# Review of nanobody mutations against a lipoyl-binding domain

The target is a lipoyl-binding domain-containing protein from Actinomycetes, possibly a single domain of it.

Target sequence: MGDVVPVKMPKLTMAATEATFLEWLVEDGAAVAEGEPIYTVATDKVENEVESPATGTLRHGDAEPETDYPVGTQLGMIETR

Starting nanobody, numbered sequentially along the chain: QWQLVESGGGLVQAGGSLRLSCTASGFTVSNHAMGWYRQTAGNEREWVAFIFTRGSTLYADSVKGRFTISRDNAKNTVYLQMNSLKPEDTAVYYCATSLDPDDTKLSWGQGTPVTVSS

Predicted starting complex, target first:
Amino acid sequence: MGDVVPVKMPKLTMAATEATFLEWLVEDGAAVAEGEPIYTVATDKVENEVESPATGTLRHGDAEPETDYPVGTQLGMIETR
Amino acid sequence: QWQLVESGGGLVQAGGSLRLSCTASGFTVSNHAMGWYRQTAGNEREWVAFIFTRGSTLYADSVKGRFTISRDNAKNTVYLQMNSLKPEDTAVYYCATSLDPDDTKLSWGQGTPVTVSS
Repeated sequence: MGDVVPVKMPKLTMAATEATFLEWLVEDGAAVAEGEPIYTVATDKVENEVESPATGTLRHGDAEPETDYPVGTQLGMIETR
Repeated sequence: QWQLVESGGGLVQAGGSLRLSCTASGFTVSNHAMGWYRQTAGNEREWVAFIFTRGSTLYADSVKGRFTISRDNAKNTVYLQMNSLKPEDTAVYYCATSLDPDDTKLSWGQGTPVTVSS
């Protein structure tokens, strides 16, 4: 069922409704494993690496560096085949 | 509460064109990445095209150059323009998005069948 898993802006703290996208750690089109760090984000208090939700091929969306996005915004996807 | 309704499918000859529509209610399409998928008989659904919130697009290699995803925010609708259709494009086409910010599960429409005859 479904060969795509969304990559979303995570909820980093209970109070956060948005976070800042900083950079992708993995190039568009590259293979990733579930649990592998694939991008970094920040709130006003902390920077975090966010891990891939699945094993597959990472596709970047259109998030811009140093730009705020609401929690749950889809930033990219994993093709899992 | 929410709904995705695909339309525009039908029978078309190879080399022809068809435009699919996916109209949403209960949420605003421009706030979500929206995708088109297709399912051929005996196979799992495969992604075809995506449009992200800022308007960038991705296409599966099998449709690149032939299909175009777009959206009309005033109509809360996403389109798939399918040109140069091949018999291999025969499938049920679905639109989908992931609505819950806390999970990755996709919400699907009911699908619109497309048959491309040679």

All structures and binding outcomes here are computational estimates, and none has been measured.

1. The nanobody mutant L58F/T104W is strongly disfavored by the calculation relative to the starting design, which serves as the parent sequence. In the parent, binder L58 in CDR2 lies against target R59, and binder T104 in CDR3 rests on target V5 and P6. With aromatic rings at both positions, no reliable binding pose is predicted. The larger side chains may not fit against these target strands, although either mutation could be responsible. Neither is kept.

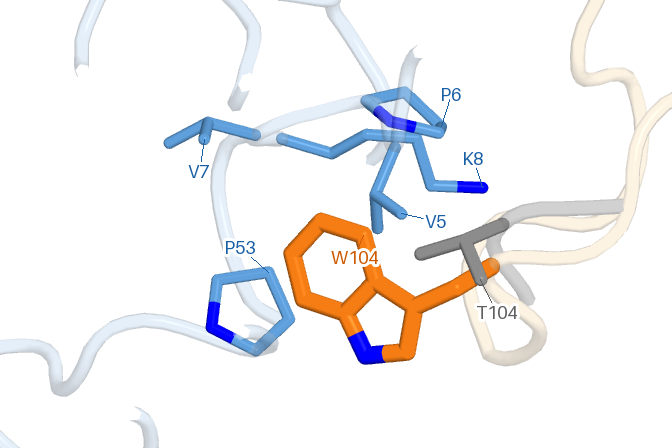
T104W with target V5, P6, V7, K8 and P53, showing the old side chain in gray, the new one in orange and the target residues in blue. Dashes in these pictures mark polar contacts in a single prediction; only those that persist from model to model count as bonds in the text.

2. F52Q/D103V is far inferior by the score and is dropped. Binder F52 in CDR2 covers target G61, D62 and G76, while binder D103 in CDR3 makes a backbone hydrogen bond to target K8. The mutant cannot be placed on the target with confidence. Glycines leave the target's main chain open to a flat ring, and a flexible, polar glutamine is plausibly a poor substitute. The branched valine could also disturb CDR3.

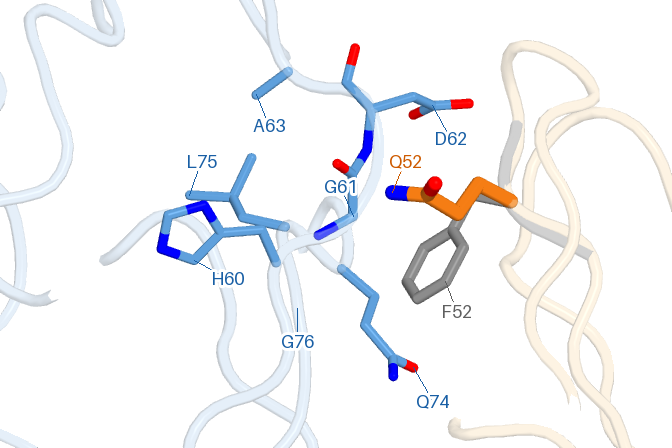
F52Q laid onto the parent's pose, with target H60, G61, D62, A63, Q74, L75 and G76.

3. The calculation disfavors L58V/T104N, so the parent sequence stands. Binder V58 touches target M77, whereas the longer leucine reaches target R59. Binder N104 keeps the threonine's contacts with target V5 and P6. Elsewhere, binder Y37 in the framework loses its packing against target V4, and binder S98 loses its packing against target P6. This suggests a small shift across the interface, which cannot be assigned to either mutation alone.

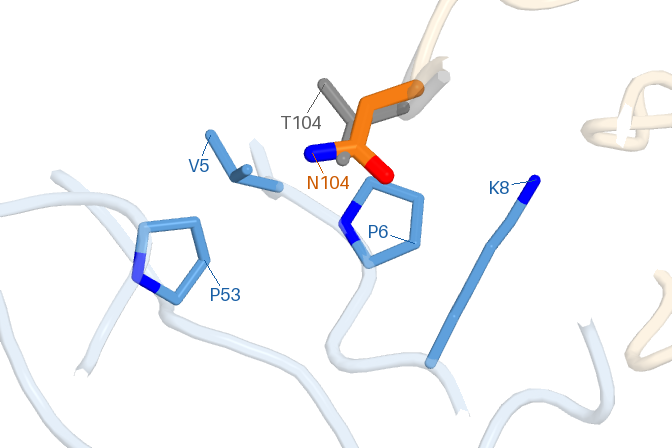
T104N beside target V5, P6, K8 and P53.

4. By the score, F52S/S98Y is much inferior to the parent sequence and is set aside. Serine removes the binder ring that lies over target G61, D62 and G76. Tyrosine replaces the small binder S98 in CDR3, which sits against target P6 and hydrogen bonds to target K8. The prediction yields no dependable pose. Lost packing in CDR2 and crowding in CDR3 are both reasonable explanations, and this pair does not separate them.

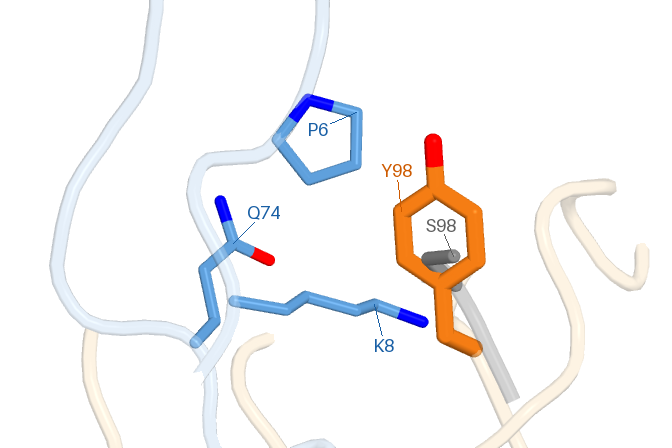
S98Y with target P6, K8 and Q74.

5. The single mutation D103N is about level with the parent sequence by the score and is not adopted. Aspartate and asparagine at this binder position both make a backbone hydrogen bond to target K8. Because the contact uses the main chain, it can survive a swap between side chains of similar shape. The negative charge appears to contribute little here, despite the target lysine.

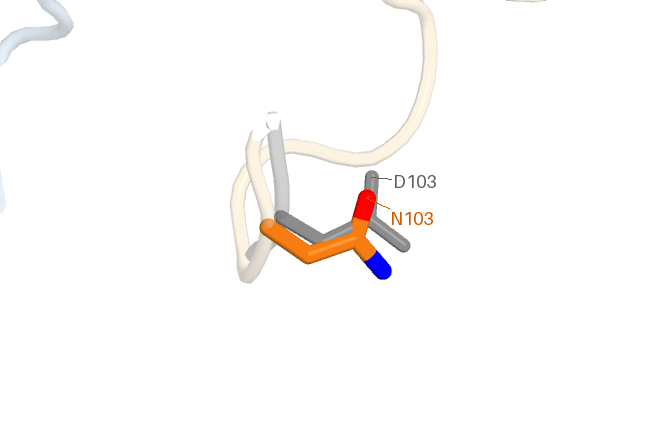
D103N, with no target residue close enough to be drawn.

6. L99A is heavily disfavored by the calculation, and the leucine stays. Binder L99 in CDR3 only grazes target K8, and alanine has no consistent contact with the target. So small a change in contacts does not explain so large a loss. One possibility is that the leucine supports the shape of CDR3, positioning its binder neighbors S98 and D100 for their hydrogen bonds to target K8.

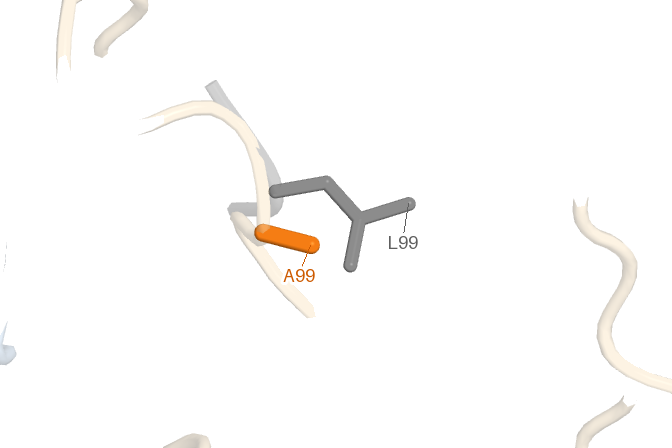
L99A, with no target residue near enough to appear.

7. The mutant F52R/P101H is far inferior by the score and is discarded. In the parent sequence, binder F52 lies on target G61, D62 and G76, and binder P101 in CDR3 meets target V71. No convincing complex is predicted for the mutant, even though arginine might seem a good partner for the acidic target D62. Losing the aromatic face could matter, as could losing the proline's nonpolar contact and its restraint on the loop.

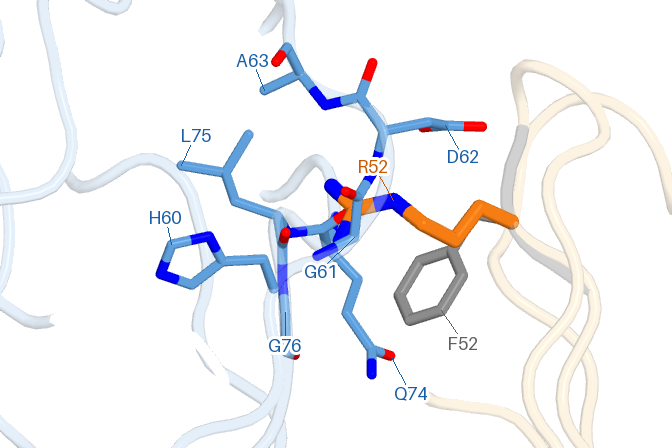
F52R superimposed on the parent's pose, with target H60, G61, D62, A63, Q74, L75 and G76.

8. K105E is favored by the calculation, and this mutant becomes the parent sequence. Neither lysine nor glutamate at this binder CDR3 position holds a steady contact with the target, so direct contacts do not account for the gain. Reversing the charge might make the loop more compatible with the positive target K8, or it might alter the loop's preferred shape. Both ideas are conjecture.

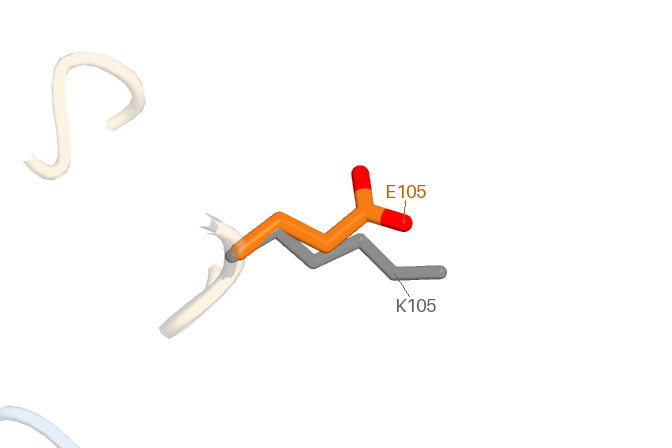
K105E, with no target residue within drawing range.

9. S56G/T104N is superior by the score, and both mutations join K105E in the parent sequence. Binder G56 in CDR2 gives up the serine's side-chain hydrogen bond and packing with target D62 but keeps the backbone hydrogen bond. Binder N104 rests on target P6 without the threonine's contact to target V5, and binder F52 gains packing against target Q74. Glycine may let the CDR2 turn settle more comfortably around target D62. T104N also occurs in the disfavored third mutant, so its partner mutation or background seems to matter, but neither change is tested alone.

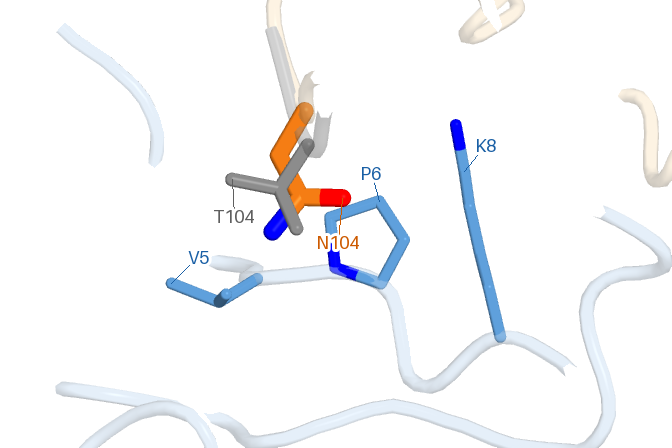
T104N next to target V5, P6 and K8.

10. The calculation strongly disfavors F52N/Y59F, leaving the parent sequence unchanged. Binder F52 now spans target G61, D62, Q74 and G76, whereas binder Y59 in CDR2 only brushes target R59. The mutant has no trustworthy predicted pose. Trading the broad ring for a small amide looks like the more disruptive change, though an effect of removing the tyrosine hydroxyl cannot be excluded.

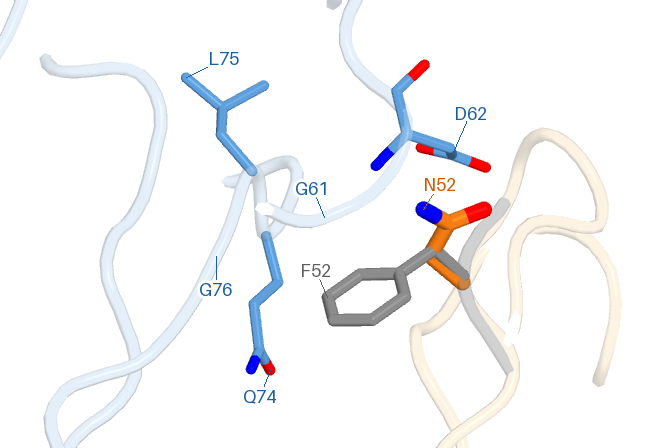
F52N laid onto the parent's pose, with target G61, D62, Q74, L75 and G76.

11. N104D is inferior to the parent sequence by the score and is not kept. Binder D104 preserves the packing against target P6 and adds a salt bridge to target K8, so the contacts alone would suggest a gain. The cost of stripping water from a carboxylate may outweigh that bridge. Another acid may also be unwelcome in a binder loop that already carries D100, D102, D103 and E105.

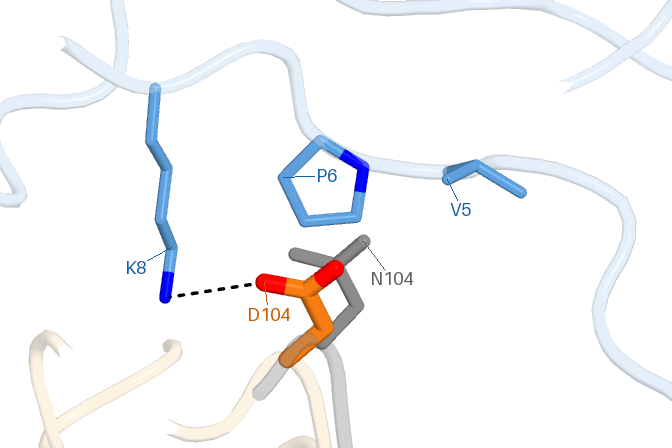
N104D with target V5, P6 and K8.

12. L58M is disfavored by the calculation by a wide margin, so leucine is retained. In the current parent sequence, binder L58 touches both target R59 and M77, and methionine touches the same residues. The contacts therefore leave the loss unexplained. The branched leucine may fill this site more snugly, and with less loss of freedom, than the flexible methionine.

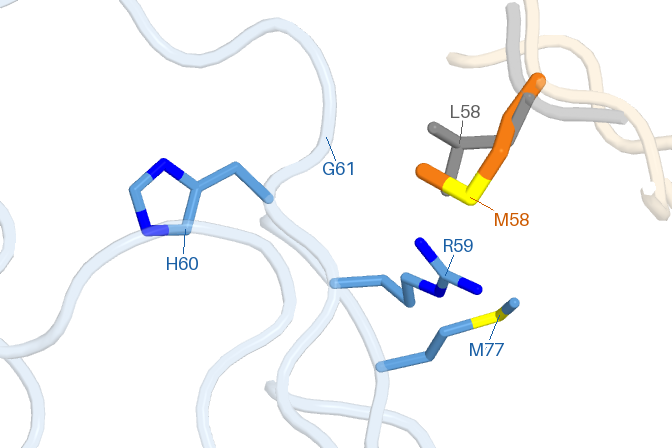
L58M among target R59, H60, G61 and M77.

13. T53P/G56I is much inferior by the score, and neither mutation is carried forward. Binder T53 in CDR2 has only marginal contact with target D62 and T73, and proline keeps just the light touch on D62. Binder I56 presses against target D62 but lacks the glycine's backbone hydrogen bond. Binder G55 also loses its backbone bond to target D62, and binder R54 loses its packing against target Y69. Proline and isoleucine both restrict the main chain, so either could distort this turn.

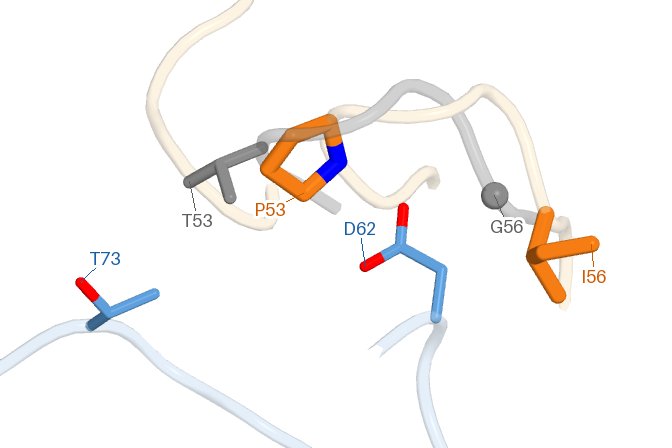
T53P/G56I with target D62 and T73.

14. The mutant F52M/D103Y is strongly disfavored by the calculation and is dropped. It alters the binder ring that covers target G61, D62, Q74 and G76, along with a binder residue that bonds through the backbone to target K8. The prediction does not settle on a reliable pose. Methionine is hydrophobic but has no flat face, which may be what this patch needs. The bulky tyrosine in CDR3 is an alternative cause.

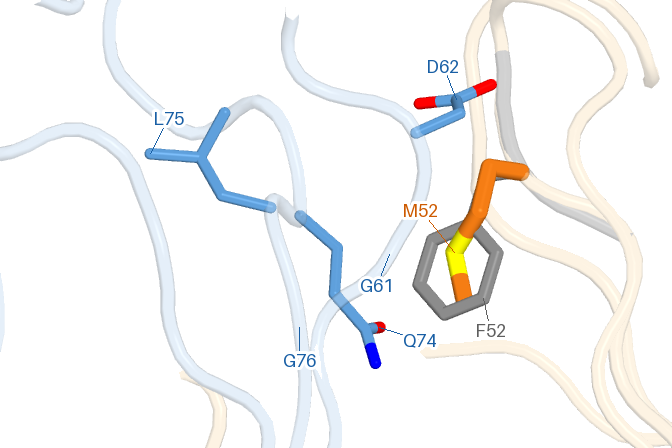
F52M superimposed on the parent's pose, with target G61, D62, Q74, L75 and G76.

15. The calculation favors D100F/D103N, and both mutations enter the parent sequence. Each of these binder CDR3 positions keeps its backbone hydrogen bond to target K8, and binder N104 gains a hydrogen bond to the backbone of target P6. The phenylalanine shows no new packing on the target, so the benefit may come from loop shape or reduced repulsion among the loop's acids. D103N alone is neutral in the fifth mutant, which points toward D100F or the combination, although that comparison uses an earlier parent.

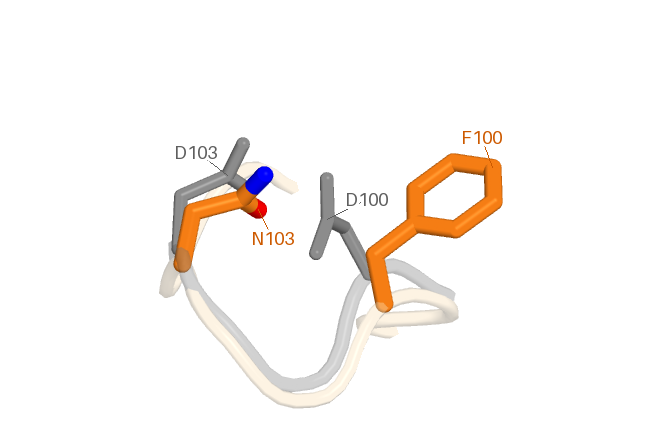
D100F/D103N, with no target residue close enough to be shown.

16. G56H/F100L is inferior by the score, and the parent sequence is retained. Binder H56 lies against target G61 and D62 but loses the glycine's backbone hydrogen bond to D62, while binder R54 again loses contact with target Y69. Binder L100 keeps the backbone bond to target K8. The resemblance to the thirteenth mutant suggests that a large residue at binder position 56 unsettles the turn, though F100L may contribute too.

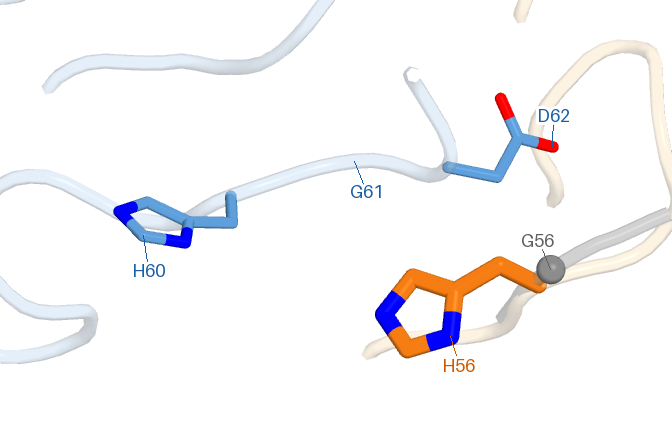
G56H beside target H60, G61 and D62.

The best design overall is the fifteenth mutant, which carries S56G/D100F/D103N/T104N/K105E. It is far superior to the starting nanobody by the score, and its interface is predicted with confidence.

Final sequence: QWQLVESGGGLVQAGGSLRLSCTASGFTVSNHAMGWYRQTAGNEREWVAFIFTRGGTLYADSVKGRFTISRDNAKNTVYLQMNSLKPEDTAVYYCATSLFPDNNELSWGQGTPVTVSS

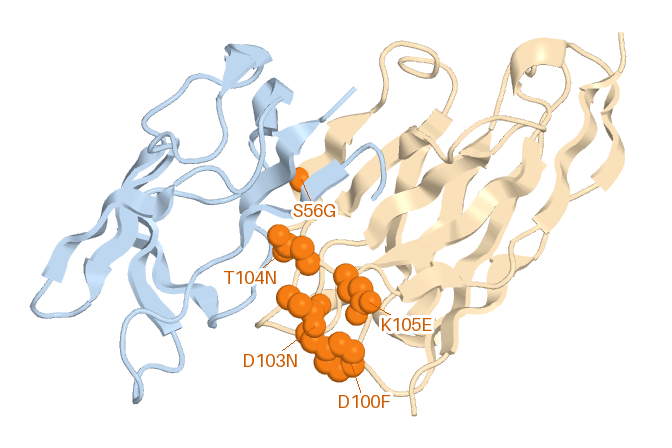
The whole final complex, with the target in pale blue, the binder in pale orange and the side chains that differ from the start as orange spheres.

The predictions favor a binder that covers the target's exposed strands and adjoining loops with aromatic and branched side chains. Binder W47 and F50 lie on target V4 and M77, W47 also hydrogen bonds to target D3 and E79, and binder A33 meets target Q74, although none of these positions is varied. Leucine is preferred at binder position 58, against target R59 and M77, where even methionine is costly. Binder F52 is best kept over target G61, D62, Q74 and G76. Every mutant that replaces it lacks a reliable pose, with the caveat that each carries a second mutation.

Around target D62, the predictions favor a CDR2 turn that offers backbone hydrogen bonds from binder R54, G55 and G56, with R54 also forming a salt bridge to target E64 and touching target Y69. A small residue at position 56 preserves its bond, whereas the mutants with bulk there, one also carrying proline at 53, are disfavored.

In CDR3, predicted binding centers on target K8 and P6. The favored binder has S98 hydrogen bonding to K8, backbone bonds to K8 from F100 and N103, a neutral N104 against P6, and P101 on target V71. It also keeps L99 and carries E105, although they make little or no contact. The predictions argue against trimming L99 to alanine or placing aspartate at 104, even for a salt bridge.